# Engineering a nanobody against a 4Fe-4S ferredoxin-type domain-containing protein

The target, a 4Fe-4S ferredoxin-type domain-containing protein: MIINYGYTDGSGEYYIVIDTDKCDGCGECVPACPQNVLELAEDDYGDIVVKVRDEVKSKVSYVCLGFNPGCSKNEANCRSVCKHDVISHTW

The starting nanobody, numbered sequentially along its chain: EVQLVESGGGLVQPGGSLTLSCAASGSLSSFYFVAWYRQAPGKKRELVAGINKHGHTVYMDSVKGRFTISRDNAKNSVYLQMNSLRAEDTAVYYCAAGTQPRRRGSPDYWGQGTLVTVSS

The two are predicted to dock like this:
Amino acid sequence: MIINYGYTDGSGEYYIVIDTDKCDGCGECVPACPQNVLELAEDDYGDIVVKVRDEVKSKVSYVCLGFNPGCSKNEANCRSVCKHDVISHTW
Amino acid sequence: EVQLVESGGGLVQPGGSLTLSCAASGSLSSFYFVAWYRQAPGKKRELVAGINKHGHTVYMDSVKGRFTISRDNAKNSVYLQMNSLRAEDTAVYYCAAGTQPRRRGSPDYWGQGTLVTVSS
């Protein structure tokens, strides 16, 4: 299932997009985020998948550095450590 | 190809403890997950606890803090430590394993079950 975490406001669109169908539940992306945006959670089927932390959902543009303006500059980041392309960003 | 054999069931008083074991005839590393299910008379079989190939665990709400699932790859076994047992925990407990996440279907292999009775 594709889940969009975030919002659109006057300055832009700010979504972290997670495709849980691709998620293997490995958890490598959680420590790879310098801003602690992500956590593991149980889905409706009892499987472990990655999600955006509840306390971050309403402020993703303030907490997450973004991919293009931020984390793409780091060799290890939430997207590069993921073997299944689970996570993407609108920014 | 793979057989799962449960052991450790029995009669125990409320507040007591039991450890269930699930021995696999094949390598546990080939499974995405191994889990314990239970079924009480007249009720649907329900997921109690699971452990995936990465070591992450899930528990049904009513057993959180009381039950612990663990895996010993050297012994090719999965365990369910059950503490603070209650009458509502009485059921046949099944070990199950799957090569795919549960969201993609039922477990591929099931044990025969072991009866746990919690009664004074």
């Amino acid at each position: 299932m594709i889940i969009n975490y975030g919002y659109t406001d006057g300055s832009g669109e700010y979504y972290i997009v997670i495709d849980t169908d691709k998620c293997d539940g490995c958890g490598e992306c959680v420590p790879a985020c310098p801003q602690n945006v992500l956590e593991l959670a149980e889905d409706d089927y009892g499987d472990i998948v990655v999600k955006v932390r509840d306390e971050v959902k309403s402020k993703v543009s303030y907490v997450c550095l973004g991919f293009n303006p931020g984390c793409s500059k780091n060799e290890a980041n939430c997207r590069s450590v993921c073997k299944h392309d689970v996570i993407s960003h609108t920014w | 190809e793979v057989q799962l054999v449960e052991s450790g069931g029995g009669l125990v008083q409320p507040g007591g403890s039991l450890t269930l074991s699930c021995a696999a005839s094949g390598s546990l590393s080939s499974f995405y997950f191994v889990a314990w299910y239970r079924q009480a008379p007249g009720k649907k079989r329900e997921l109690v606890a699971g452990i995936n190939k990465h070591g992450h665990t899930v528990y049904m709400d009513s057993v959180k803090g009381r039950f612990t699932i663990s895996r010993d790859n050297a012994k090719n076994s999965v365990y369910l430590q059950m503490n603070s047992l209650r009458a509502e925990d009485t059921a046949v407990y099944y070990c199950a394993a799957g090569t795919q996440p549960r969201r993609r279907g039922s477990p591929d292999y099931w044990g025969q079950g072991t009866l746990v009775t919690v009664s004074s």

All structures and outcomes here were computed, and none was measured.

## 1. p.Arg102Leu/p.Arg103Leu

Replacing two CDR3 arginines with leucine sent computed binding sharply down. Both had formed salt bridges with target Asp47. Binder Arg102 had also hydrogen-bonded to the target backbone at Gly46, and binder Arg103 at Thr20 and Cys23. Leucine offers neither charge nor side-chain hydrogen bonds, and the mutant could not be placed reliably.

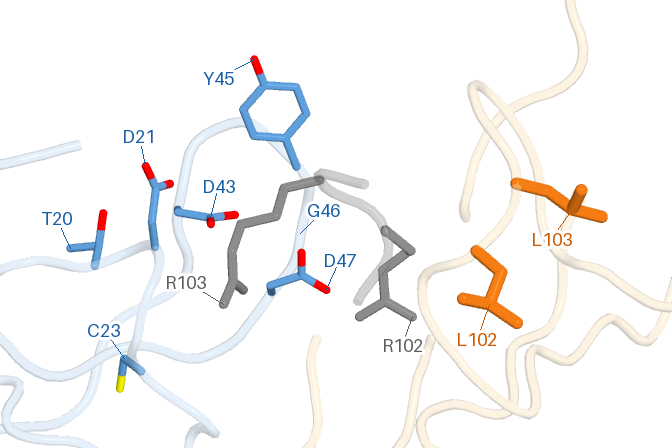
The p.Arg102Leu/p.Arg103Leu mutant is overlaid on the earlier pose, with old side chains gray, new ones orange and target residues, including Asp47, blue. In every panel, a dashed line is a polar contact in that particular model; a bond that most other predictions lack is treated as absent in the text.

## 2. p.Tyr59His/p.Arg102Trp

With histidine at CDR2 position 59 and tryptophan at 102, computed binding fell steeply. Binder Tyr59 had only grazed target Glu42, whereas the arginine had paired with target Asp47. No dependable complex emerged to show which replacement mattered.

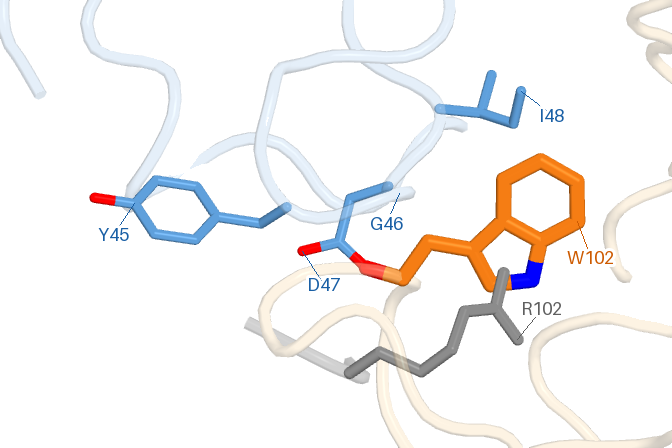
Replacement p.Arg102Trp is shown beside target Tyr45, Gly46 and Asp47.

## 3. p.His54Thr/p.Arg102Tyr

Threonine at 54 and tyrosine at 102 took computed binding far down. In CDR2, His54 had hydrogen-bonded to target Asp24 and rested against the Asp24–Cys26 loop. Threonine may be too short to cover that surface, although the pose was uncertain and a CDR3 charge was also removed.

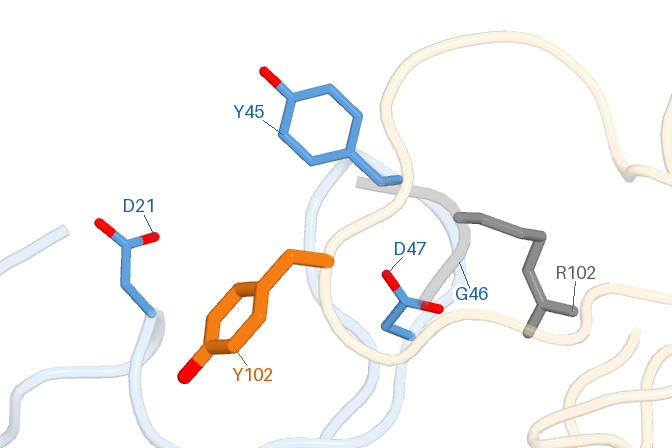
Replacement p.Arg102Tyr is overlaid on the earlier pose near target Tyr45 and Asp47.

## 4. p.Pro101Met/p.Arg102His/p.Arg103Ile

Computed binding dropped heavily when CDR3 positions 101–103 became methionine, histidine and isoleucine. The proline had scarcely met target Asp47, but both arginines had complemented its negative charge. Losing them together plausibly explains why no convincing pose formed.

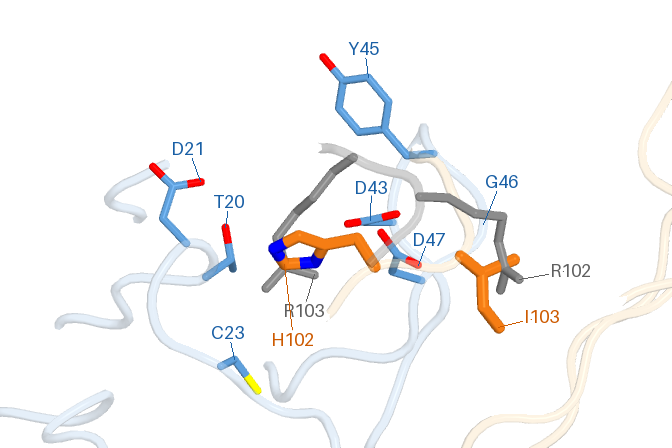
Replacements p.Arg102His/p.Arg103Ile are overlaid on the earlier pose near target Cys23 and Asp47.

## 5. p.Arg102Ser/p.Arg103Tyr

Serine and tyrosine in place of the same arginines also lowered computed binding greatly. Both can form hydrogen bonds, yet the mutant found no reliable orientation, suggesting that these neutral groups could not substitute for a positive charge near target Asp47.

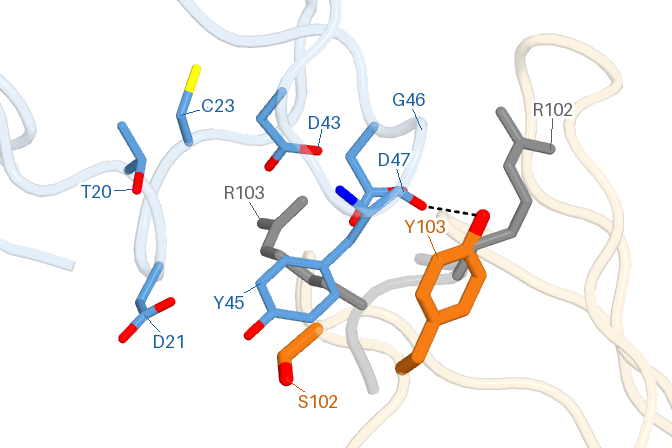
Replacements p.Arg102Ser/p.Arg103Tyr appear with target Tyr45 and Asp47.

## 6. p.Tyr32Trp/p.Tyr59Phe/p.Pro101Ser

Tryptophan at 32, phenylalanine at 59 and serine at 101 brought computed binding down. Of the original residues, only Tyr32 in CDR1 had made substantial contact, lying against target Asp24 and hydrogen-bonding to its backbone. The larger indole may fit poorly there, but the pose was too uncertain to tell.

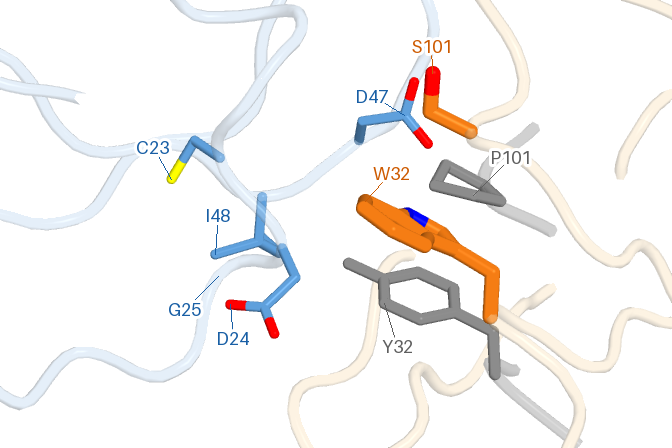
Replacements p.Tyr32Trp/p.Pro101Ser appear with target Asp24 and Asp47.

## 7. p.Tyr32Asn/p.Tyr59Lys/p.Arg103Ile

A large fall in computed binding followed the introduction of Asn32, Lys59 and Ile103. The binder gave up both its ring against target Asp24 and an arginine that had bridged the target's Cys23 and Asp47 segments. Either loss could have left it without a settled pose.

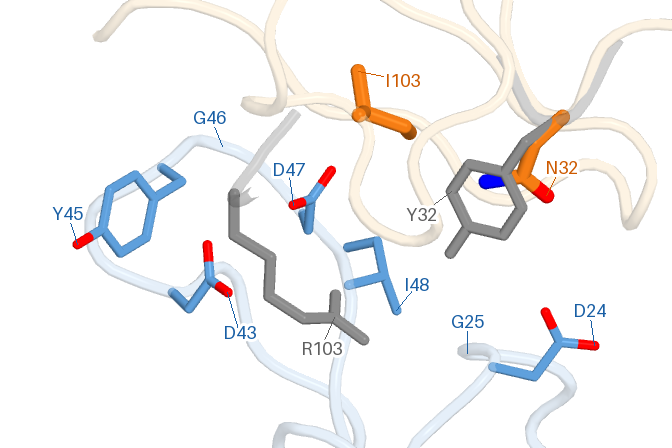
Replacements p.Tyr32Asn/p.Arg103Ile are overlaid on the earlier pose near target Asp24 and Asp47.

## 8. p.Val58Thr/p.Gly98Arg/p.Pro107Thr

Computed binding went down with threonines at 58 and 107 and arginine at 98. In CDR2, Thr58 hydrogen-bonded to target Glu42, which valine had simply rested against. In CDR3, Arg98 gained a salt bridge to target Asp47, while position 107 still made no lasting contact. However, binder Tyr32, Lys53 and His56 lost polar contacts with target Asp24 and Gly25, which may have outweighed the gains.

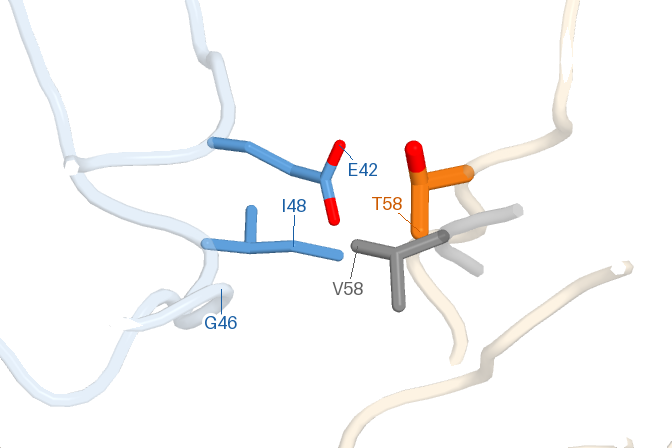
Replacement p.Val58Thr is shown beside target Glu42 and Ile48.

## 9. p.Val58Pro/p.Tyr59Phe/p.Arg102Ser

The mutant carrying Pro58, Phe59 and Ser102 had much lower computed binding. Binder Val58 had lain against target Glu42 and Ile48. Proline restricts the backbone and might distort this stretch, but without a trustworthy structure its effect could not be separated from the others.

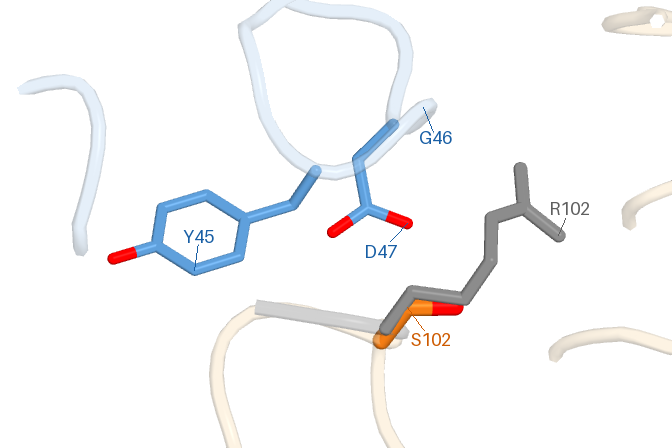
Replacement p.Arg102Ser is shown beside target Gly46 and Asp47.

## 10. p.Tyr32Thr/p.Lys53Tyr

Threonine at 32 and tyrosine at CDR2 position 53 drove computed binding far down. Both original residues had engaged target Asp24, the tyrosine through packing and a hydrogen bond, the lysine through a salt bridge. No clear pose remained, perhaps because both were removed at once.

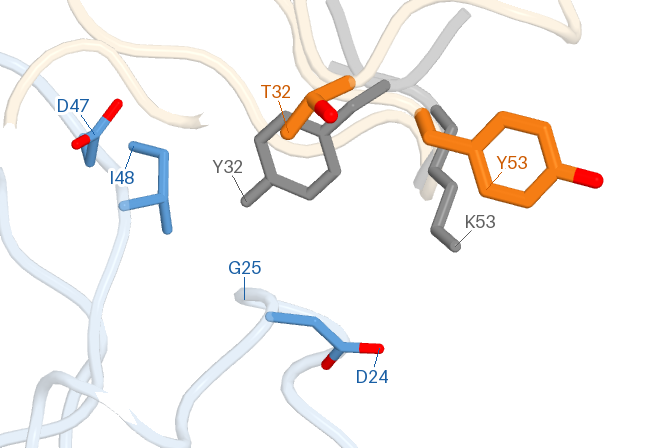
Replacements p.Tyr32Thr/p.Lys53Tyr appear with target Asp24 and Gly25.

## 11. p.Tyr32Arg/p.Asn52Asp/p.His54Gly

Computed binding plunged with Arg32, Asp52 and Gly54 in the binder. Two rings that had met target Asp24 were gone, and position 52, previously just brushing target Gly25 and Ile48, now carried negative charge toward an acidic surface. These are plausible causes only, as the complex was poorly defined.

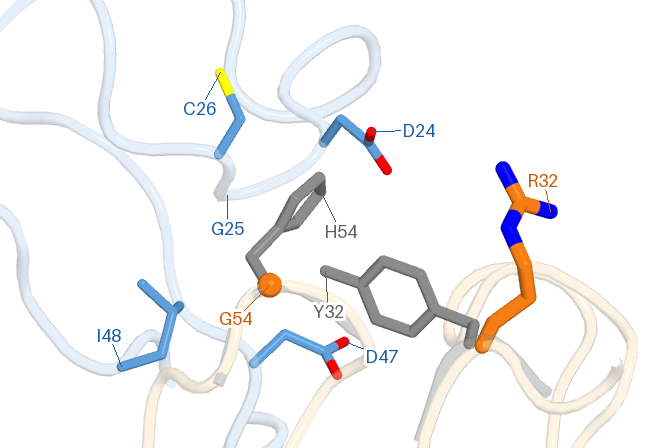
Replacements p.Tyr32Arg/p.His54Gly are overlaid on the earlier pose near target Asp24–Cys26.

## 12. p.Tyr59Lys/p.Arg103Phe

Lysine at 59 with phenylalanine at 103 reduced computed binding. Phenylalanine could in principle lie against target Tyr45 as arginine had, but its side chain cannot supply the salt bridge or hydrogen bonds. The pose was unreliable, and the starting nanobody remained the best design so far.

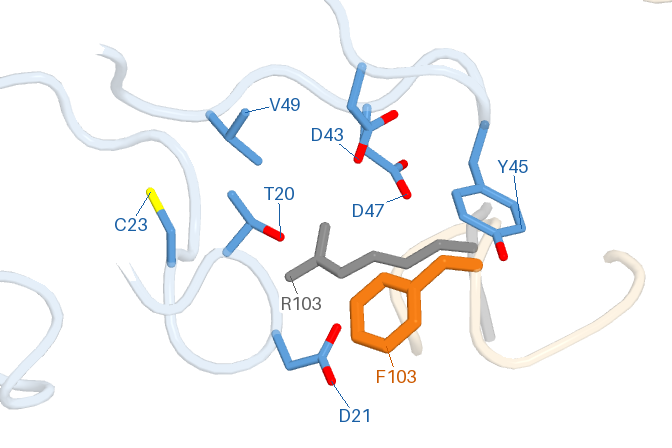
Replacement p.Arg103Phe is shown beside target Tyr45 and Asp47.

## 13. p.His54Tyr/p.His56Ile

Exchanging the CDR2 histidines for Tyr54 and Ile56 left computed binding about level. Tyrosine kept the packing on target Asp24–Cys26 and a hydrogen bond to Asp24. Isoleucine still touched target Leu40 and Ile48 but lost histidine's hydrogen bonds to the target backbone. Binder Asn52 gained one to target Gly25, while binder Lys53 lost its salt bridge. These shifts may have cancelled, and the mutant was not retained.

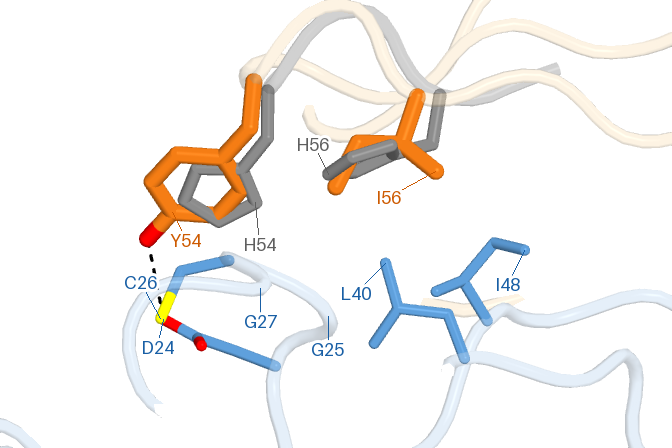
Replacements p.His54Tyr/p.His56Ile appear with target Asp24, Leu40 and Ile48.

## 14. p.His54Tyr/p.Val58Ser

Tyrosine at 54 with serine at 58 sent computed binding up, giving a new best design so far. The tyrosine again covered target Asp24–Cys26 and bonded to Asp24. Serine touched target Glu42, and the backbone of binder Tyr59 gained a hydrogen bond to that glutamate, perhaps because the smaller neighbour allowed a closer approach.

Binder Asn52 took over from His56 in bonding to target Gly25, and the salt bridge from binder Lys53 again disappeared. Neither replacement was tested alone, and both were carried forward.

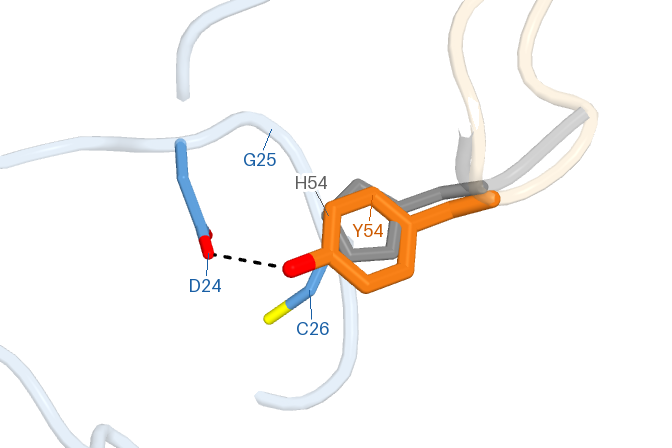
Replacement p.His54Tyr is shown beside target Asp24, Gly25 and Cys26.

## 15. p.Ser58Asp/p.Arg104Gly

Aspartate at 58 and glycine at CDR3 position 104 lowered computed binding relative to the new best design. Position 58 moved its contact from target Glu42 to Gly46, consistent with repulsion between carboxylates. Glycine lost arginine's hydrogen bond to the backbone of target Asp21, and binder Asn52, His56 and Tyr59 also lost hydrogen bonds.

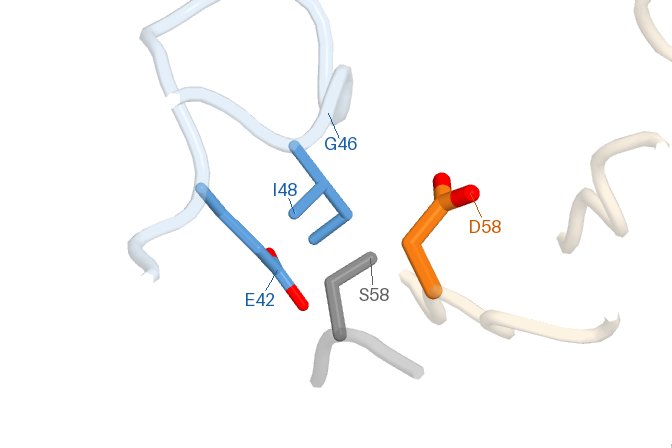
Replacement p.Ser58Asp is shown beside target Glu42 and Gly46.

## 16. p.Thr57Val/p.Arg103Tyr/p.Arg104Gly

With Val57, Tyr103 and Gly104, the binder's computed binding went down sharply. Thr57 in CDR2 had hardly reached target Ile48, whereas both arginines had bonded to the backbone of target Asp21, and binder Arg103 had paired with target Asp47. Their removal is the likelier reason that no credible pose emerged.

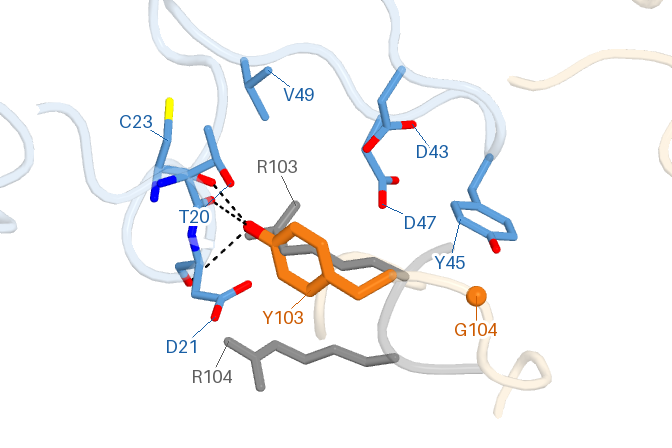
Replacements p.Arg103Tyr/p.Arg104Gly appear with target Asp21 and Asp47.

## 17. p.Tyr32Phe/p.Arg102Leu/p.Ser106Glu

Computed binding rose with Phe32, Leu102 and Glu106, and all three entered the best design so far. Leucine gave up the salt bridge but lay against target Tyr45 and Gly46, while its backbone still bonded to target Asp47. Phenylalanine stayed against target Asp24 without tyrosine's hydrogen bond, and CDR3 position 106 still made no lasting contact. Binder Tyr59 and Arg104 lost their hydrogen bonds.

Mutant 1 had also contained Leu102, but without Arg103. The contrast suggests that leucine suits this position provided its neighbour supplies the charge, although no single replacement can be credited.

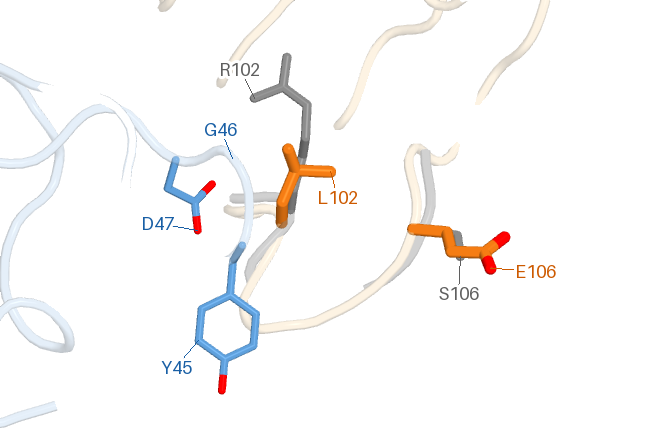
Replacements p.Arg102Leu/p.Ser106Glu appear with target Tyr45, Gly46 and Asp47.

## 18. p.Gly50Asn/p.Tyr54Trp

Asparagine at 50 and tryptophan at 54, both in CDR2, took computed binding far down. Where glycine had only skimmed target Ile48, asparagine bonded to the backbone of target Gly46. Tryptophan still covered target Asp24–Cys26 but lost the hydrogen bond to Asp24, and binder Arg103 lost its contacts with target Asp21. Added bulk at either position may have disturbed the fit.

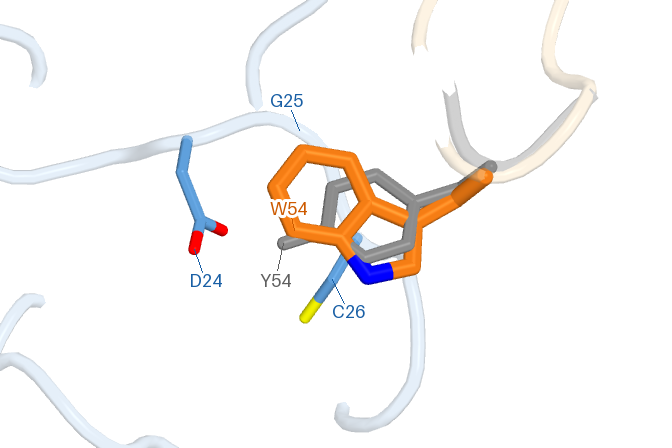
Replacement p.Tyr54Trp is shown beside target Asp24, Gly25 and Cys26.

## The final design and what the target wants

Mutant 17 was best overall, carrying p.Tyr32Phe/p.His54Tyr/p.Val58Ser/p.Arg102Leu/p.Ser106Glu. Its computed binding was far above that of the starting nanobody, and its interface was predicted with moderate confidence.

Final sequence: EVQLVESGGGLVQPGGSLTLSCAASGSLSSFFFVAWYRQAPGKKRELVAGINKYGHTSYMDSVKGRFTISRDNAKNSVYLQMNSLRAEDTAVYYCAAGTQPLRRGEPDYWGQGTLVTVSS

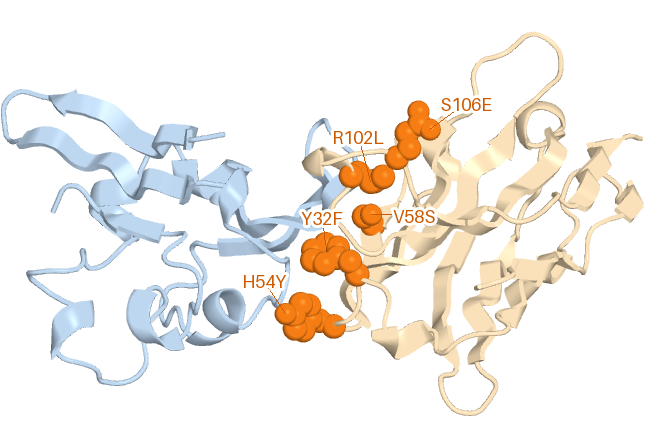
The final complex shows the target in pale blue and the binder in pale orange, with side chains that differ from the start as orange spheres.

The predictions favor arginine at binder position 103, where it pairs with target Asp47, lies against Tyr45 and bonds to the target backbone at Asp21 and Cys23. Every mutant lacking it fared worse, though each carried other replacements. Beside it, position 102 can use leucine to cover target Tyr45 and Gly46.

Against the target's Asp24–Cys26 loop, they favor a phenyl ring at binder position 32 and, at 54, a ring that also hydrogen-bonds to Asp24, such as tyrosine. Binder Asn52 and His56 bond to that loop's backbone while touching target Ile48, and a small, neutral serine at 58 fits beside target Glu42.

The predictions argue against removing the binder's Arg103 and, more tentatively because replacements came in groups, against tryptophan or non-aromatic residues at 32 and 54, aspartate at 52 or 58, and added contacts that come at the expense of existing ones.